Side-chain swaps in a minibinder for very short patch repair endonuclease

The target is a very short patch repair endonuclease from Bacteroidota, a member of a family that nicks DNA at T:G mismatches. Its site is a helical stretch, flanked by loops, that mixes nonpolar side chains with amides and basic residues.

Target sequence: MNILNESKRSYNMSQIKSKDTKPEIILRKYLHGQGIRFRLHGKYKKEILPGKPDVVLAKYKSVINVNGCFWHGHKGCKYYRLPKTNVDFWKWKISRNKANDILNTHKLNEIGWNVITIWECDLKDKREETLKNLLLLLSEIKPKTN

Starting minibinder, 71 residues: GEEEEEEAEESAEDAEQDRLIMRLWKRIQGASPGQLPKLAKSLPPDELEIFIILIIVLEEDNYELIPAPPQ

Folding the sequences together gives this model.
Amino acid sequence: MNILNESKRSYNMSQIKSKDTKPEIILRKYLHGQGIRFRLHGKYKKEILPGKPDVVLAKYKSVINVNGCFWHGHKGCKYYRLPKTNVDFWKWKISRNKANDILNTHKLNEIGWNVITIWECDLKDKREETLKNLLLLLSEIKPKTN
Amino acid sequence: GEEEEEEAEESAEDAEQDRLIMRLWKRIQGASPGQLPKLAKSLPPDELEIFIILIIVLEEDNYELIPAPPQ
Repeated sequence: MNILNESKRSYNMSQIKSKDTKPEIILRKYLHGQGIRFRLHGKYKKEILPGKPDVVLAKYKSVINVNGCFWHGHKGCKYYRLPKTNVDFWKWKISRNKANDILNTHKLNEIGWNVITIWECDLKDKREETLKNLLLLLSEIKPKTN
Repeated sequence: GEEEEEEAEESAEDAEQDRLIMRLWKRIQGASPGQLPKLAKSLPPDELEIFIILIIVLEEDNYELIPAPPQ
């Protein structure tokens, strides 16, 4: 059970220790420290992928989205709490985002992309476990060679 | 070689998708529960897919409400 050796893991965590660091930056620094190449904001060969995924892993034909828990309606999450006023307005905003998430995932899957979603709270509160599980998931995906 | 930073234009397809979602959401909000099946029957297949997704999302969003502030 040693996918990451302790010194490499310790080094990566030390590079992303700031609690003020945005979740997407945490992910980017971790991937860089692992030697994983990526593009940002849906970029793939001169094109932009549906929904502009935060991270594009061409080698794994995979994209990663870091979803804000409030705006994407992370059910059961302490960061997902609505004001009691204007409930319909907030439900509309969040429903719109969730519908786009579903549609974009369908479009990406149709063109051969695997979609990985990471919640903001998992990167904030369960960072080490979340990033370790991401590497495990990627290790099970057959890399593209061209 | 030097890679030129390419400013990606927002996908027209992403923008149109978002506009369709907004339009259908407003129609759903304006409809009584009894009107929703009729609305669904009136939609082209691609809009019907979005409509169904919106209904599912709305049914999944069971918010725990905080009591209103005191007057």

At the start, the binder's helices 1 and 3 lie against the target surface running from W92 to K107. All structures here are computed, and every verdict on binding is a prediction from a modelled interface, with nothing measured. Each candidate carries one swap in the binder and is compared with the parent, the best design so far.

1. Problem: The binder's D14, in helix 1, hydrogen-bonds to the backbone of target G51. Which direction does predicted binding move with D14K? Solution: Downward. The candidate has no reliable pose. Lysine cannot accept a hydrogen bond as aspartate does, and this parent may depend on that link to the target loop.

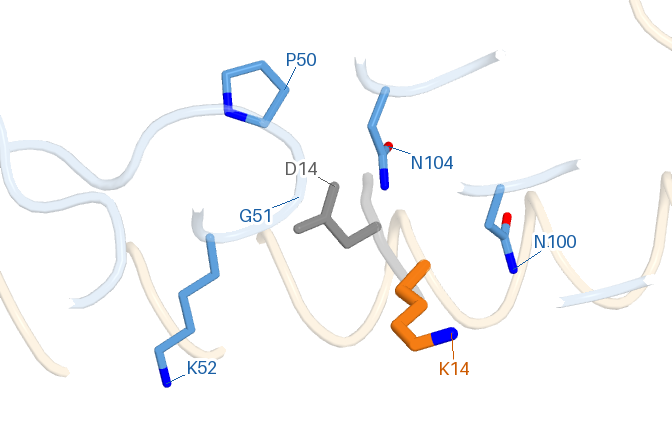
D14K near target G51 and K52, with the old side chain gray, the new one orange and target residues blue. The close-ups each come from a single predicted structure, whose polar contacts are dashed; the text follows the consensus of the predictions, so the two can differ.

2. Problem: The binder's I66, in a loop, rests against target K84. Predict the consequence of I66A for target engagement. Solution: Probably weaker engagement, and the model cannot place the binder with confidence. Alanine may be too short to supply the packing that isoleucine offers in this parent.

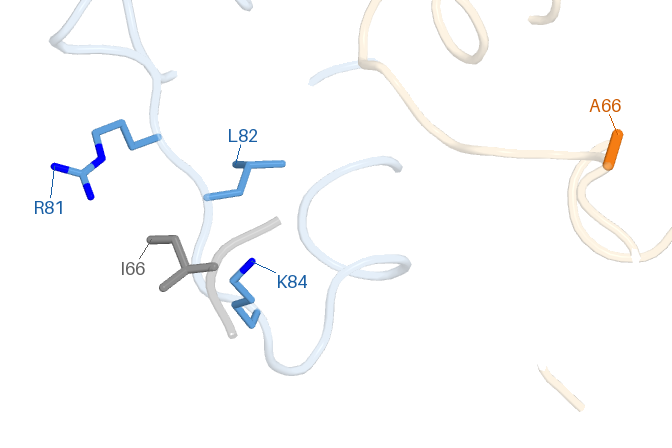
I66A laid onto the parent's pose, beside target R81, L82 and K84.

3. Problem: The binder's E49, in helix 3, only grazes target L103 and H106. Is E49M predicted to bind better, worse or the same as the parent? Solution: Better, so E49M is carried forward. Methionine also just brushes those residues, while the pose shifts and binder D61 loses its salt bridge to target K98. The contacts do not explain the gain, though an uncharged side chain may sit more comfortably beside leucine.

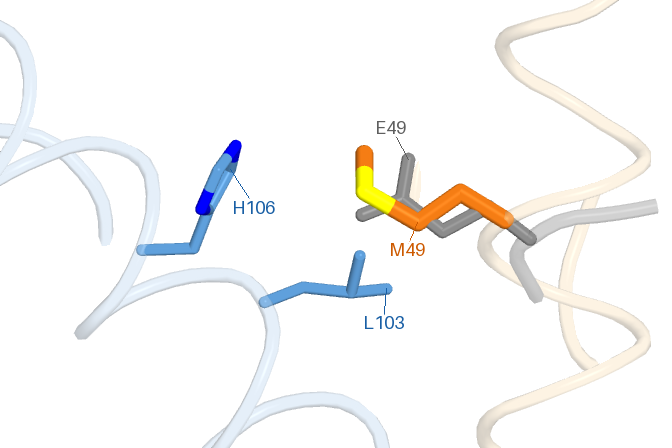
E49M beside target L103 and H106.

4. Problem: In the new parent, the binder's I66 has no lasting target contact. How should I66L rank against the parent in predicted binding? Solution: About level, and the parent stays. Leucine finds no steady partner either, although binder D61 regains its salt bridge to target K98. Exchanging similar side chains off the interface plausibly matters little.

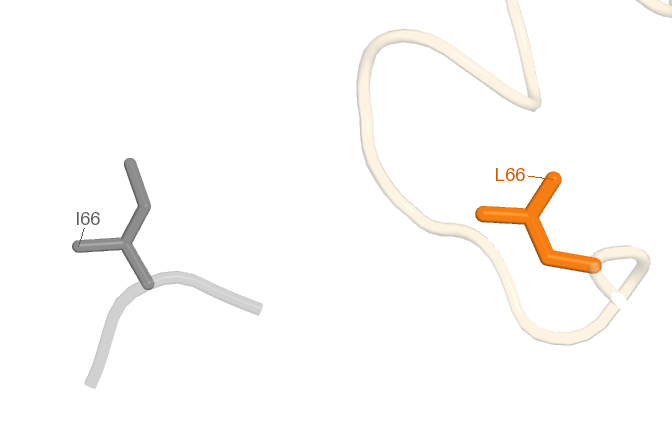
I66L, with the parent laid onto the candidate's pose and no target residue close enough to draw.

5. Problem: The binder's I50, in helix 3, packs against target L103. Which way does I50Y move modelled binding? Solution: Sharply downward, with no dependable pose. Tyrosine's long, rigid ring and hydroxyl probably fit poorly where a compact aliphatic side chain meets leucine.

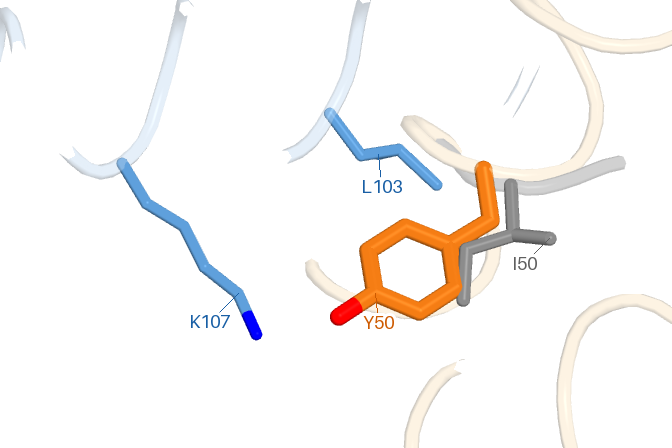
I50Y near target L103 and K107.

6. Problem: The binder's D14 still hydrogen-bonds to the backbone of target G51. What consequence do you predict for engagement with D14N? Solution: Probably weaker engagement. Asparagine hardly reaches G51 and the pose shifts, although the salt bridge from binder D61 to target K98 returns. The neutral amide is a weaker acceptor than a carboxylate, and this parent seems unable to make up for the lost bond.

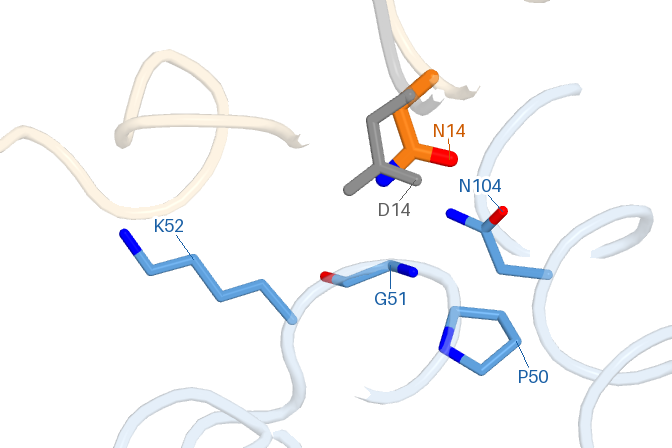
D14N near target P50, G51 and K52.

7. Problem: The binder's D18, in helix 1, forms a salt bridge with target R96 and a hydrogen bond with N100. Should we expect D18E to bind better, worse or the same? Solution: Worse. Glutamate keeps both interactions and binder D61 pairs with target K98 again, but binder I21 loses its packing on target A99 and N100. The extra methylene may hold the helices apart, preserving the polar links at the expense of close packing.

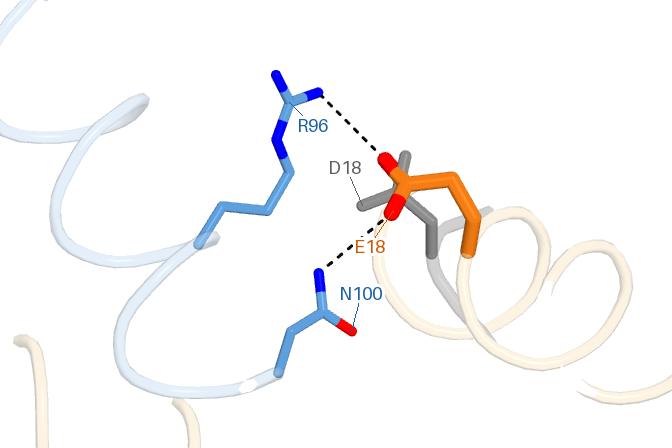
D18E with target R96 and N100.

8. Problem: The binder's V-shaped or branched side chains include I53, in helix 3, which lies against target A99, I102 and L103. Where does I53V rank in predicted binding? Solution: Above the parent, so I53V joins E49M. Valine keeps the same partners, the pose shifts, and binder D61 recovers its salt bridge to target K98. That bridge also appears in candidates that fail to improve, so it is an insufficient explanation. The smaller side chain may let helix 3 settle more snugly.

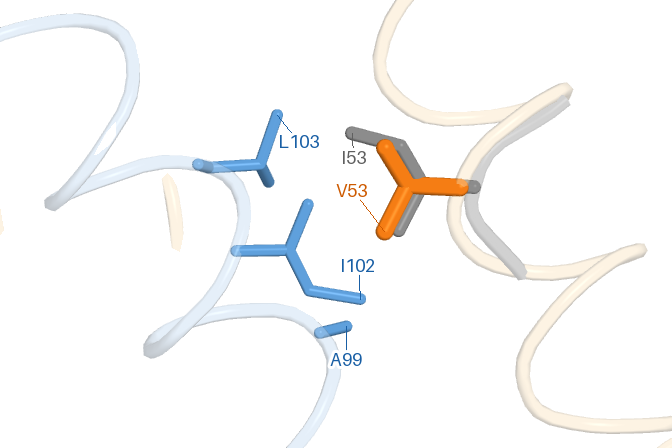
I53V against target A99, I102 and L103.

9. Problem: The binder's E3, near the start of helix 1, has no steady hold on the target. In which direction does E3Q take computed binding? Solution: Nowhere; it stays roughly flat, and the parent is kept. The pose shifts, but glutamine is likewise unengaged, suggesting that this charge contributes little.

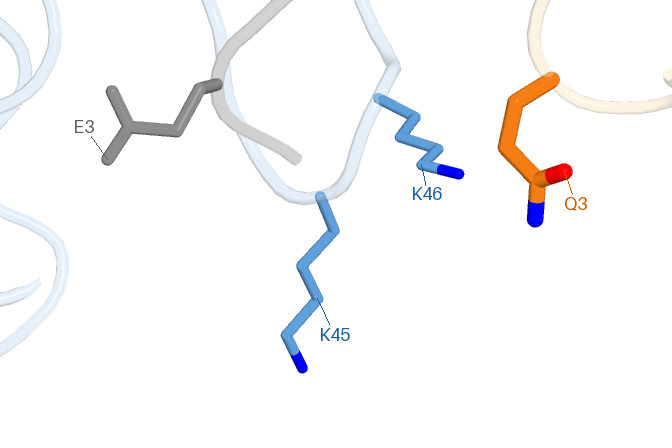
E3Q near target K45 and K46, with the parent laid onto the candidate's pose.

10. Problem: The binder's L65, at the end of helix 3, now packs against target L82 and K91. Predict what L65F does to engagement. Solution: Probably little change, so leucine stays. The pose shifts and phenylalanine makes no persistent target contact. Packing at this edge of the interface appears dispensable.

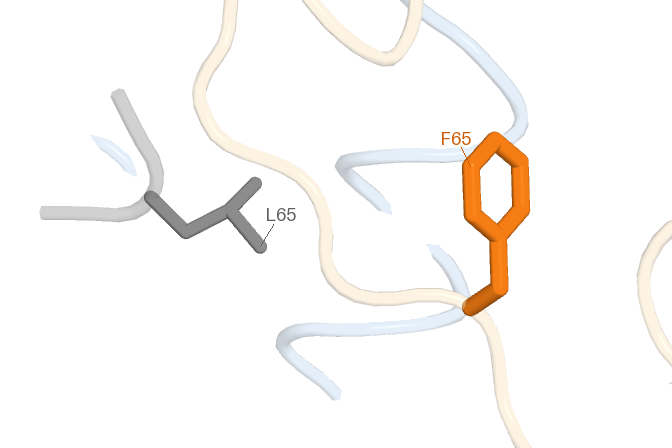
L65F, with the parent laid onto the candidate's pose and no target residue within drawing range.

11. Problem: The binder's W25, in helix 1, leans on target W92 and S95. Is modelled binding better, worse or the same with W25Y? Solution: Better, and W25Y enters the parent alongside E49M/I53V. Tyrosine meets the same residues in a shifted pose. The smaller aromatic ring may fit more easily against the target's tryptophan, although the contacts alone do not establish why it helps.

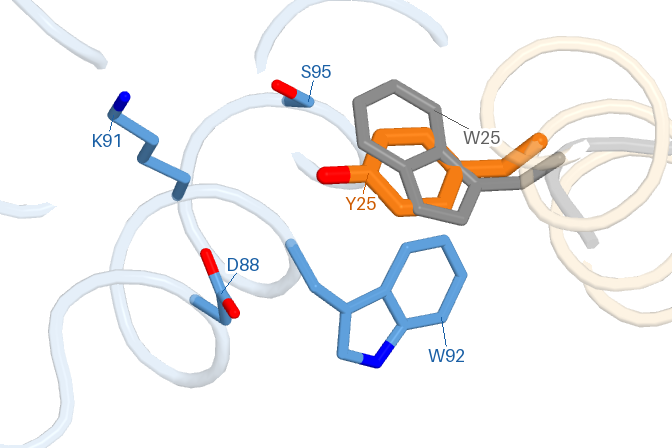
W25Y near target K91, W92 and S95.

12. Problem: In this parent, too, the binder's D14 hydrogen-bonds to the backbone of target G51. How should D14H be ranked for expected binding? Solution: About level, so D14 remains. Histidine merely skims target N100. Meanwhile binder E10 takes up a hydrogen bond to the G51 backbone and packs on target P50, and binder E6 packs on target E47. These replacement contacts probably offset the loss.

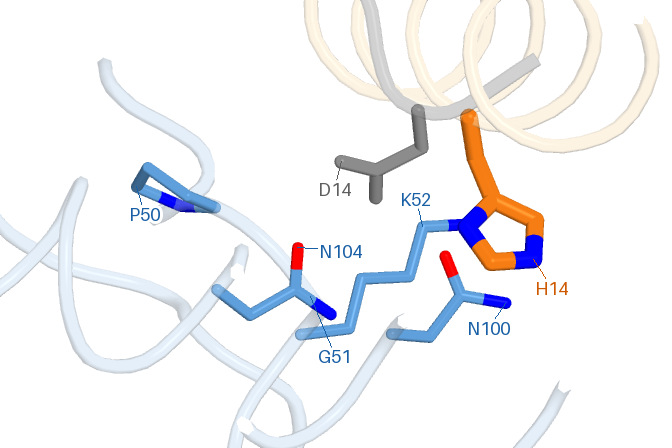
D14H near target G51, K52 and N100.

13. Problem: Consider D14K again, now on the E49M/I53V/W25Y parent, where aspartate bonds to target G51. Which direction does predicted binding move? Solution: It stays about flat, and the swap is not kept. Lysine scarcely touches target N100. Binder E10 bonds to the G51 backbone, E6 packs on target E47, and E2 forms a salt bridge with target K46. Against that, binder D18 loses its bridge to target R96, and I21 its packing on N100. A swap that hurts the starting design is tolerated here, perhaps because this parent can hold the loop by other means.

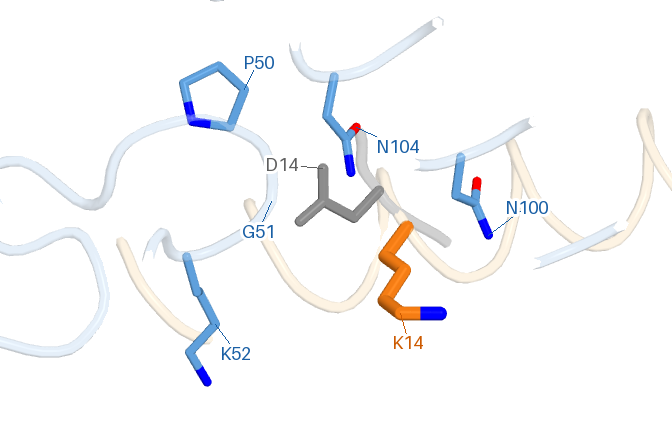
D14K near target P50, G51, K52 and N100.

14. Problem: The binder's I21, in helix 1, nestles among target W92, R96, A99, N100 and L103. Predict the effect of I21P on engagement. Solution: Probably far weaker engagement, with no credible pose. Proline likely gives up much of this central packing, and its lack of a backbone NH may also disrupt the helix.

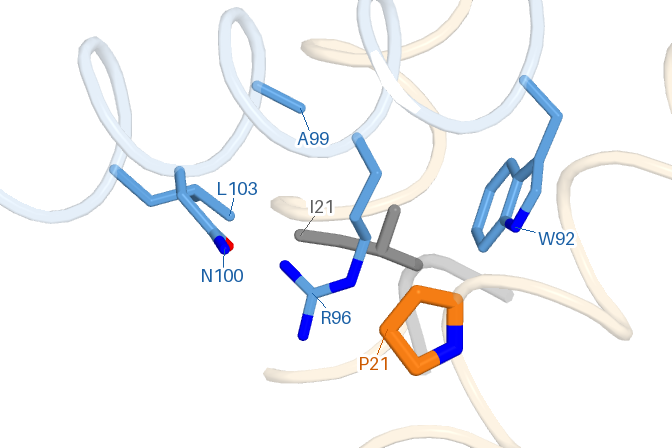
I21P among target W92, R96, A99, N100 and L103.

15. Problem: The binder's E4, early in helix 1, makes no sustained target contact. Is E4Q expected to bind better, worse or the same? Solution: Much the same, leaving the parent in place. Glutamine also stays clear of the target, so the charge presumably has no important partner there.

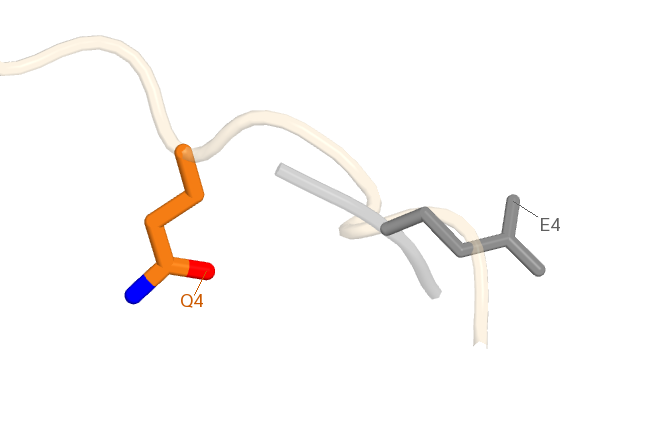
E4Q, with the parent laid onto the candidate's pose and no target residue near enough to show.

16. Problem: Take the same unengaged binder residue, E4. Where does E4P rank in modelled binding? Solution: Roughly level with the parent, which is retained. Proline makes no steady contact either. It is generally easier to accommodate in a helix's first turn, and any local distortion here probably lies away from the interface.

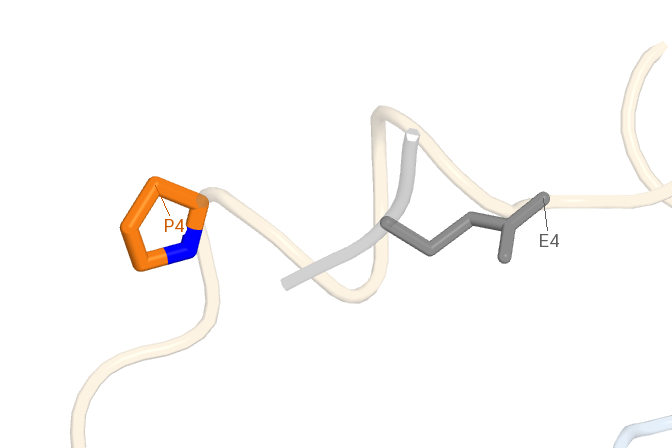
E4P, with the parent laid onto the candidate's pose and no target residue in range.

17. Problem: Return to the binder's I21, packed against target W92, R96, A99, N100 and L103. Which way does predicted binding go with I21A? Solution: Steeply downward, and no pose is trustworthy. Alanine favors helices, so its failure alongside proline suggests that the isoleucine's nonpolar bulk is itself needed.

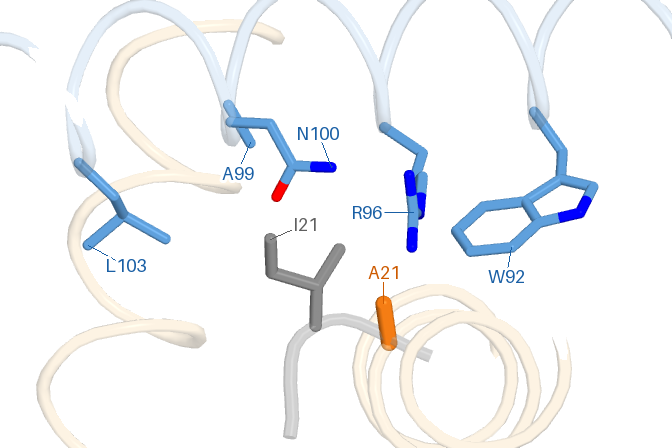
I21A among target W92, R96, A99, N100 and L103.

18. Problem: The binder's Q17, in helix 1, hydrogen-bonds to target N100, N104 and K107 and packs on L103. What do you predict for engagement with Q17I? Solution: Probably much weaker engagement; the model finds no convincing placement. Glutamine's amide both donates and accepts hydrogen bonds. Isoleucine's side chain does neither, and would likely leave those polar target groups unsatisfied.

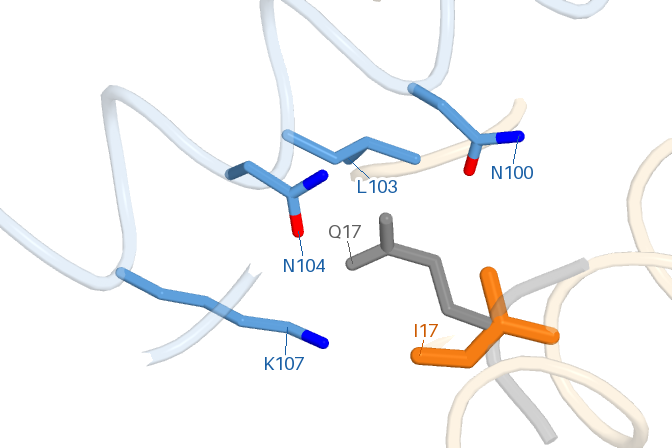
Q17I near target N100, L103, N104 and K107.

19. Problem: The binder's D61, in helix 3, packs on target K98 and forms a salt bridge with it. Is D61M predicted to bind better, worse or the same? Solution: Better, and the swap is kept. Methionine packs against target K91, I94, S95 and K98, while binder N62 gains a hydrogen bond to K91. Lysines have long hydrocarbon stems, and covering these together with I94 appears to be worth more than the exposed salt bridge.

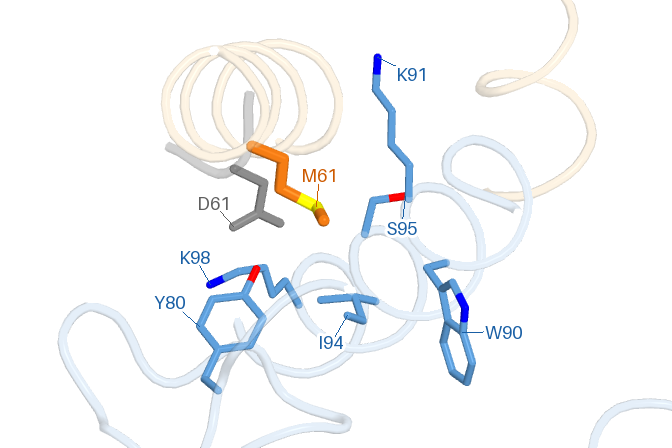
D61M near target K91, I94, S95 and K98.

The best design overall is E49M/I53V/W25Y/D61M. It is predicted to bind far better than the start, and its interface is modelled with confidence.

Final sequence: GEEEEEEAEESAEDAEQDRLIMRLYKRIQGASPGQLPKLAKSLPPDELMIFIVLIIVLEEMNYELIPAPPQ

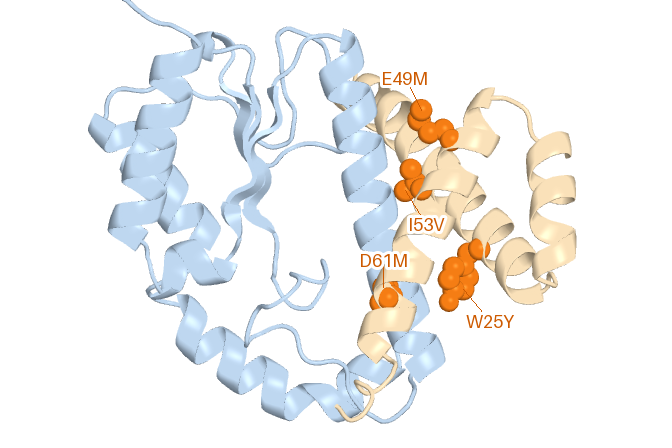
The final complex, with the target pale blue, the binder pale orange and side chains that differ from the start shown as orange spheres.

What does this target want from a binder? On helix 1, the predictions favor a substantial aliphatic side chain, I21, seated between target W92 and L103. Beside it belong the amide of Q17, bonding to target N100, N104 and K107, and the short acid D18, meeting R96 and N100. Tyrosine is preferred to tryptophan at binder position 25, against target W92. The backbone of target G51 appears to want an acceptor, supplied by binder D14 or, in some later candidates, E10.

On helix 3, the predictions favor nonpolar side chains of moderate size: binder M49, I50 and V53 around target L103, and M61 across I94 and the neighboring lysines. Target K98 still has a salt bridge in the final model, now with binder E60. The swaps tried at binder positions 3, 4 and 65 make little predicted difference.

The models argue against alanine or proline at binder position 21, isoleucine in place of the amide at 17, a longer acid at 18 and a bulky ring at 50. Losing D14 or shortening I66 is also unfavorable in early parents, and position 14 shows that a swap's predicted cost can depend on the rest of the binder.